# Antibody recognition of a Streptomyces DUF4145 domain

A lysine flanked by acidic antibody side chains marked this largely helical site on a DUF4145 domain-containing protein from Streptomyces. All structures and binding effects described here were computationally predicted, and none was measured in the laboratory.

Target: MTGTTLEVHVRALCVKHSVDIALPNGSPKKADTMNADLKKAGVYDGLRQKQITAWMDLRNKAAHGDYAEYDKAQVRLFIDGVRDFMVKYPA

Starting antibody Fv: VH: EVQLVESGGGLVQPGGSLRLSCAASGFTLSNYLLNWVRQAPGKGLEWVSYINLDGSIIYYADSVKGRFTISRDNAKNSLYLQMNSLRAEDTAVYYCARDIPVRGSYNKDDDREYWGQGTLVTVSS VL: DIVMTQSPLSLPVTPGEPASISCRSSQSLLPFGTFQVLDWYLQKPGQSPQLLIYLVSRRLSGVPDRFSGSGSGTDFTLKISRVEAEDVGVYYCMQDSEPRTFGQGTRLEIK

Modelled complex:
């Protein structure tokens, strides 16, 4: 079974809850902006917003090759947490 | 010294039950993600079950889902596997294993992945 | 469950020669973002398994640099640049991007 990426799910939640996924100039919103907008729209609370920010930060460290900034256990917790989030907040 | 000691294995008939225990010493179990892994005689490794730090997330292999229950008692520094409706194909050495420490653990002896020595479960008539 | 398929299953090697073990997953390990949780274990004779490499290519502290891991998507490789006698045992790949599954194992032996 394959999972979905965190950003894809956050974007899908925006669509489900009628939160814009593009800026007024037509450019796609960044993941941090969509996360903040979902919290502002009341889809989830501020604690969830901070958790998602932390998961996105971990993903960014991996994308930049900042391997000293995280360990195997943090990756396991990221995968568990994102999977649980997608179950609890279905798009 | 970091140790994981499995116990509770033995001979059991098909359809029977056993409860395996894994006692941890030399480290605080509540800081670790935990797994059961088994190895049938002469065969390869097969993951059985996973439990996160507080037990809020648990996974099972399809082959044991519905029959086995993983649990942890962090106050007793122990991991458990309740095995019901046992079958011949469950015959194996069962290992408990802790993953690499979660960030923020300060015990230097806890910075590695460790596996116990295993306990043998034989399911035979 | 994701099926992990290793090849070869038996690998006799002359000491000092290189060895290469292939691992293929039945599904891509990429769908969970940037992380591919693909690990390599060694089980030496009479011992419990030990982790060598995690997250495709990261050597665990204390693992010699003659061990290297690589790959992406569905295809992964463990290489040993110069096999030593202490490397004898069974090597397993393991994915943990979905609920954990192991490959069948590759028995490395000295010829």
């Amino acid at each position: 079974m394959t999972g979905t990426t965190l950003e894809v799910h956050v974007r899908a939640l925006c669509v489900k809850h009628s939160v814009d996924i593009a800026l007024p100039n037509g450019s796609p919103k960044k993941a941090d902006t969509m996360n903040a907008d979902l919290k502002k729209a009341g889809v989830y609370d501020g604690l969830r917003q901070k958790q998602i920010t932390a998961w996105m930060d971990l993903r960014n460290k991996a994308a930049h090759g900042d391997y000293a900034e995280y360990d195997k256990a943090q990756v396991r917790l990221f995968i568990d947490g994102v999977r649980d989030f997608m179950v609890k907040y279905p798009a | 010294e970091v140790q994981l000691v499995e116990s509770g294995g033995g001979l059991v008939q098909p359809g029977g039950s056993l409860r395996l225990s894994c006692a941890a010493s030399g480290f605080t179990l509540s800081n670790y993600l935990l797994n059961w892994v088994r190895q049938a005689p002469g065969k390869g490794l097969e993951w059985v079950s996973y439990i996160n730090l507080d037990g809020s997330i648990i996974y099972y292999a399809d082959s044991v889902k519905g029959r086995f229950t993983i649990s942890r008692d962090n106050a007793k520094n122990s991991l458990y596997l309740q095995m019901n409706s046992l079958r011949a194909e469950d015959t194996a050495v069962y290992y408990c294993a802790r993953d690499i420490p979660v960030r923020g653990s300060y015990n230097k002896d806890d910075d590695r992945e460790y596996w116990g020595q295993g306990t043998l479960v034989t399911v035979s008539s | 469950d994701i099926v992990m398929t290793q090849s070869p299953l038996s690998l006799p090697v002359t000491p000092g020669e290189p060895a290469s073990i292939s691992c293929r997953s039945s599904q891509s390990l990429l769908p969970f973002g940037t992380f591919q949780v693909l690990d390599w274990y060694l089980q030496k004779p009479g011992q419990s398994p030990q982790l060598l490499i995690y997250l495709v290519s990261r050597r665990l502290s204390g693992v010699p640099d003659r061990f290297s891991g690589s790959g992406s998507g569905t295809d992964f490789t463990l290489k040993i640049s110069r096999v030593e006698a202490e490397d004898v045992g069974v090597y397993y790949c393991m994915q943990d991007s979905e609920p954990r599954t192991f490959g069948q194992g590759t028995r490395l032996e000295i010829k």

Antibody residues are labelled VH or VL and numbered sequentially along each chain, while unlabelled residues belong to the target. Each trial was compared with the parent, the best design at that point.

## 1. VL Y54I+L55F+D96E

VL Y54 lay against K72, VL L55 touched V75, and VL D96 formed a salt bridge with R76. The replacements were predicted to be harmless but unhelpful, so the parent stayed. VL I54 still touched K72, VL F55 additionally reached Y70, D71 and K72, and VL E96 moved its salt bridge to K72. Gains and losses may have cancelled.

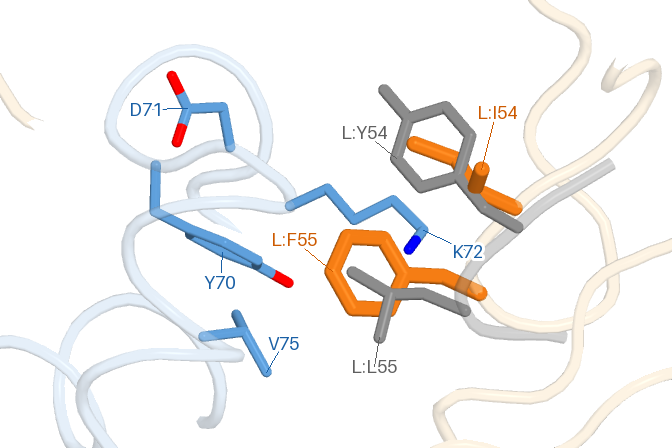
VL L55F and Y54I near Y70, D71, K72 and V75, with old side chains gray, new ones orange and target residues blue. Each close-up shows one of several predicted models, with close polar atoms joined by dashes; some don't hold up in repeat predictions, and the text doesn't count them.

## 2. VH Y50I + VL E98D

VH Y50 rested on R76 and hydrogen-bonded to D80, while VL E98 touched M1 and paired with R83. Predicted affinity decreased, and the parent was kept. The complex could not be modelled reliably, but isoleucine cannot make that hydrogen bond, and the shorter aspartate may have fallen short of R83.

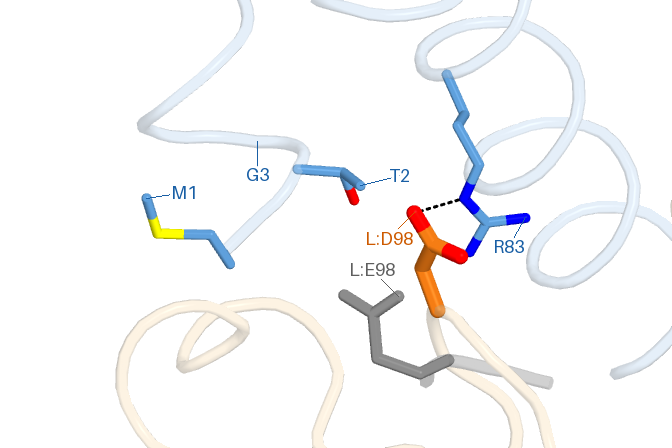
VL E98D with M1, T2, G3 and R83.

## 3. VH L33Y+R103H + VL V37M

VH L33 contacted R76, VH R103 hydrogen-bonded to Q74, and VL V37 grazed V75 and I79. This variant was predicted to bind more weakly and was dropped. Its placement was uncertain, leaving crowding by the larger tyrosine or methionine as only a possibility.

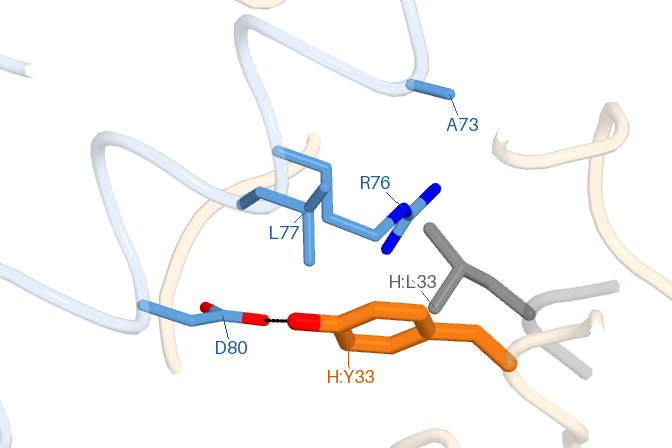
VH L33Y with A73, R76, L77 and D80.

## 4. VL P31V+F32I

In CDR-L1, VL P31 brushed T2 and T5, and VL F32 leaned on R83. The predicted effect was positive, and the variant became the parent. VL V31 now met I79, and VL I32 met F78 and I79. Together they probably buried more of this nonpolar helix face.

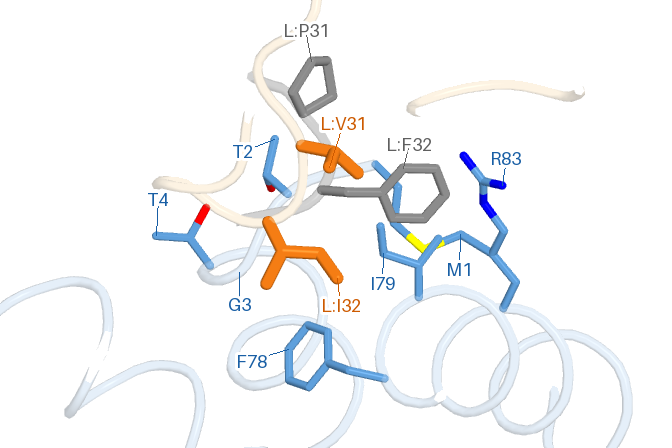
VL F32I and P31V with M1 to T4, F78, I79 and R83.

## 5. VH I57Y + VL G33M

VH I57 lay against D80, whereas VL G33 had no lasting contact. The pair was expected to reduce affinity sharply and was discarded. No dependable structure emerged. The tyrosine may have been too bulky, or the loop may have needed glycine's flexibility.

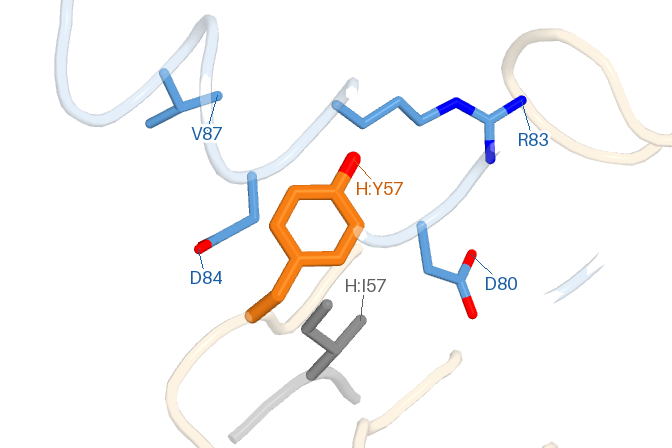
VH I57Y with D80, R83, D84 and V87.

## 6. VL Y54D+R58I

VL Y54 touched K72, and VL R58 hydrogen-bonded to the backbone of Y67 and Y70. Predicted affinity fell steeply, so the parent remained. The binding geometry was unresolved. Isoleucine could not supply those bonds, and the aspartate may have been repelled by nearby D71.

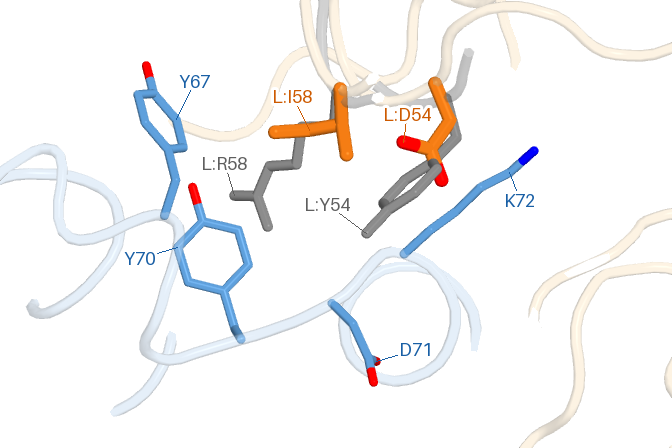
VL R58I and Y54D with Y67, Y70, D71 and K72.

## 7. VH L33I + VL R58K

VH L33 contacted R76 and L77, while VL R58 bonded to and rested on Y67 and Y70. Predicted affinity was essentially unchanged, as was the choice of parent. VH I33 kept the same partners, and VL K58 kept the backbone bonds but no longer lay against Y70. VH R103 gained contacts with A68, Y70 and D71. These conservative replacements apparently preserved the necessary chemistry.

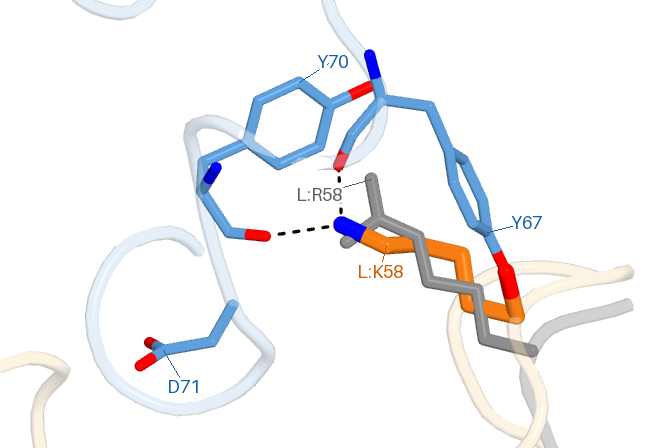
VL R58K with Y67, Y70 and D71.

## 8. VL V31I+L55F+S97N

VL V31 touched I79, VL L55 touched V75, and VL S97 made a backbone hydrogen bond with R83. The predicted effect was negative, and the variant was set aside. No trustworthy complex was available to explain it. Because VL L55F had appeared in neutral trial 1, the other replacements, or the combination, seemed likelier causes.

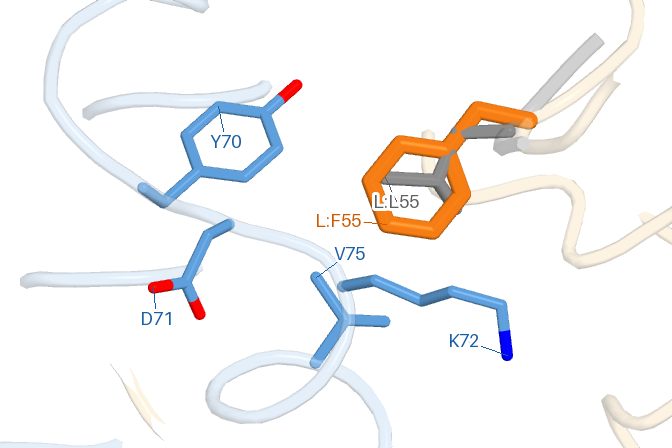
VL L55F with Y70, D71, K72 and V75.

## 9. VL F35I+R58L

VL F35 sat among L58, A62, Y70, V75 and F78, and VL R58 held the backbone of Y67 and Y70. The predicted effect was neutral, and the parent stood. VL I35 retained only F78, VL L58 merely rested on Y67, and VH V102 lost A73. The contacts did not explain this tolerance, but the VL R58 hydrogen bonds appeared dispensable here.

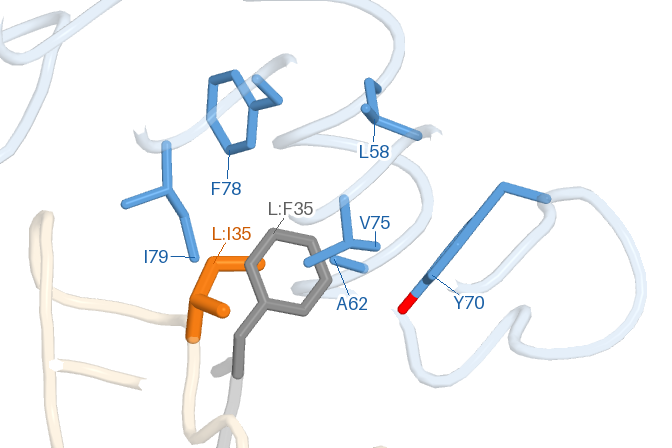
VL F35I with L58, A62, Y70, V75, F78 and I79.

## 10. VL I32F+T34V+Y54R

VL I32 contacted F78 and I79, VL T34 touched A63, and the framework residue VL Y54 lay against K72. The variant was predicted to bind far more tightly and became the parent. The restored VL F32 spanned T5, F78, I79 and V82, VL V34 reached R59, A62 and A63, and VL R54 formed a salt bridge with D71. Broader nonpolar burial and the new charge pair plausibly contributed, although their shares could not be separated.

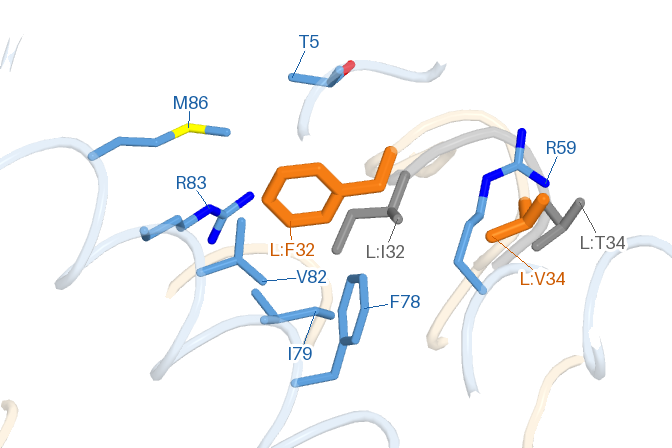
VL I32F and T34V with T5, R59, F78, I79, V82, R83 and M86.

## 11. VL F32S+R100D

VL F32 covered T5, F78, I79 and V82, while VL R100 sat close to the similarly charged K72. The replacements were predicted to be very harmful and were not retained. VL D100 gained a salt bridge with R76, and VL S32 a backbone hydrogen bond with R59, but the antibody shifted. Of the ring's partners only F78 remained, and VH Y59 lost its bond to D80. The new polar contacts seemingly could not repay these losses.

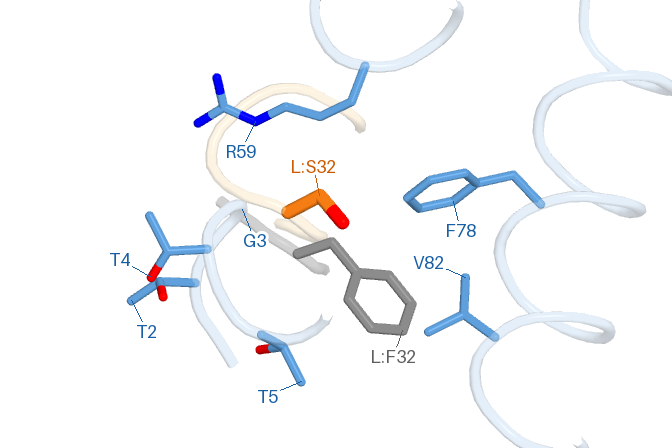
VL F32S with T2 to T5, R59, F78 and V82.

## 12. VH Y50F + VL R58F

VH Y50 hydrogen-bonded to D80, and VL R58 to Y67 and Y70. Predicted affinity decreased greatly, leaving the parent in place. VH F50 still touched R76 and VL F58 touched Y67, but those hydrogen bonds were gone. Since trial 9 had tolerated leucine at VL 58, the missing VH Y50 hydroxyl was the stronger suspect, though a poorly fitting VL F58 remained possible.

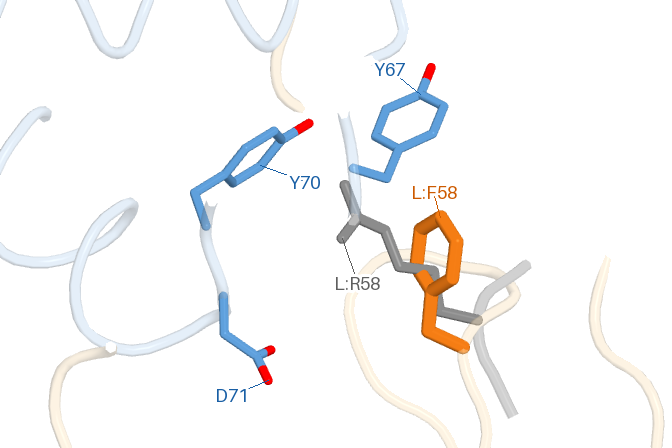
VL R58F with Y67, Y70 and D71.

## 13. VL F35Y+S97T

VL F35 occupied the patch around L58, V75 and F78, and VL S97 made a backbone bond with R83. This pair was predicted to bind much more weakly and was rejected. VL T97 kept its bond, but VL Y35 lost L58 and F78, and packing loosened at V75 and R76. Given the earlier tolerance of VL F35I, a hydroxyl intruding on a nonpolar patch was a likelier cause than lost contact alone.

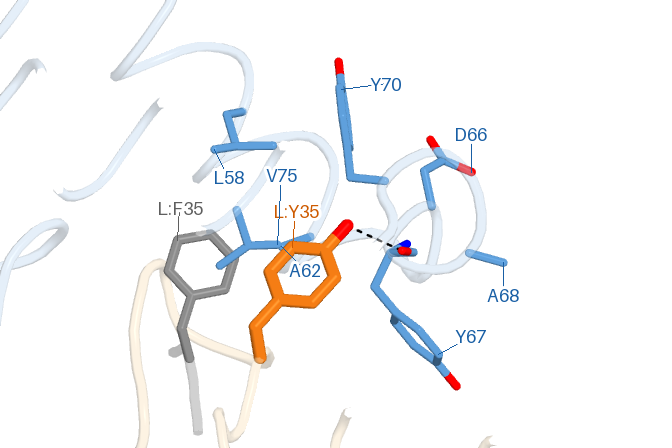
VL F35Y with L58, A62, D66, Y67, A68, Y70 and V75.

## 14. VH I57E+E113Y + VL V37E

VH I57 touched D80, VH E113 formed a salt bridge with K72, and VL V37 lay at the edge of V75 and I79. The predicted effect was strongly negative, and the parent was retained. The docking was uncertain, but each replacement carried a plausible cost: repulsion from D80, a lost salt bridge, and a charge beside nonpolar side chains, respectively.

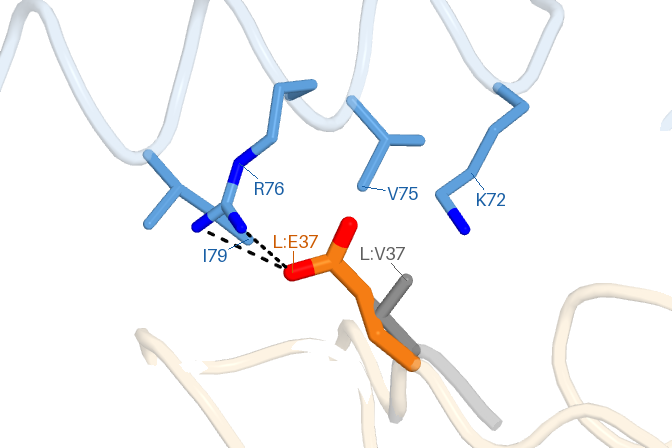
VL V37E with K72, V75, R76 and I79.

## 15. VH R103K+Y106G + VL E98Y

VH R103 contacted A68, E69 and Q74, VH Y106 had no persistent partner, and VL E98 paired with R83. The combination was expected to enhance affinity and was adopted. VH K103 only skimmed Q74, VH G106 made no stable contact, and VL Y98 lay against R83. A ring can pair favorably with arginine, and glycine may have relaxed CDR-H3, but the contacts gave no clear explanation.

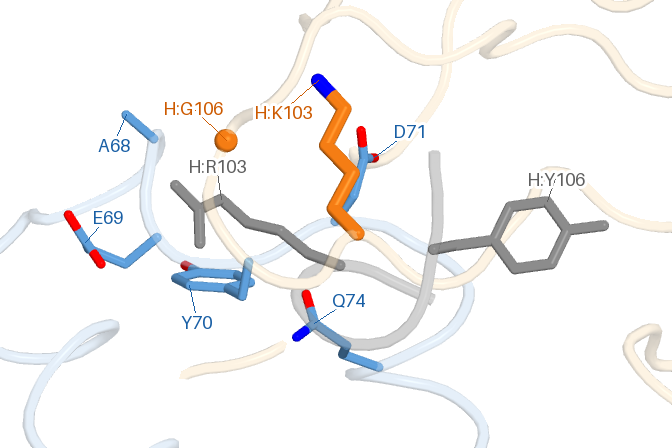
VH R103K and Y106G with A68, E69, Y70, D71 and Q74.

## The final design and what the target favors

The best design came from trial 15 and carried VH R103K+Y106G and VL P31V+T34V+Y54R+E98Y. It was predicted to bind far more tightly than the starting antibody, with a confidently modelled interface.

Final Fv: VH: EVQLVESGGGLVQPGGSLRLSCAASGFTLSNYLLNWVRQAPGKGLEWVSYINLDGSIIYYADSVKGRFTISRDNAKNSLYLQMNSLRAEDTAVYYCARDIPVKGSGNKDDDREYWGQGTLVTVSS VL: DIVMTQSPLSLPVTPGEPASISCRSSQSLLVFGVFQVLDWYLQKPGQSPQLLIRLVSRRLSGVPDRFSGSGSGTDFTLKISRVEAEDVGVYYCMQDSYPRTFGQGTRLEIK

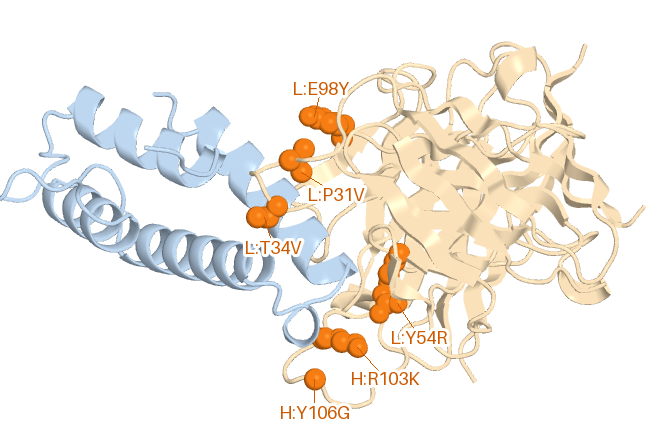
The final complex, with the target pale blue, the antibody pale orange and side chains differing from the start as orange spheres.

The predictions favored nonpolar CDR-L1 side chains over the surface around A62, V75, F78, I79 and V82: valine at VL 31 and 34, and phenylalanine at VL 32 and 35, although isoleucine was tolerated at VL 35. The charged residues suited complementary partners. K72 was held by VH D99, VH E113 and VL D39, R76 by VL D96, and D71 by VL R54. D80 accepted hydrogen bonds from VH Y50 and VH Y59, while R83 accommodated an aromatic ring at VL 98.

The predictions argued against polar groups at VL 32, 35 or 37, acids facing D71 or D80, and removal of the VH Y50 hydroxyl. Because replacements were always tested in combination, these preferences remain inferences for any single position.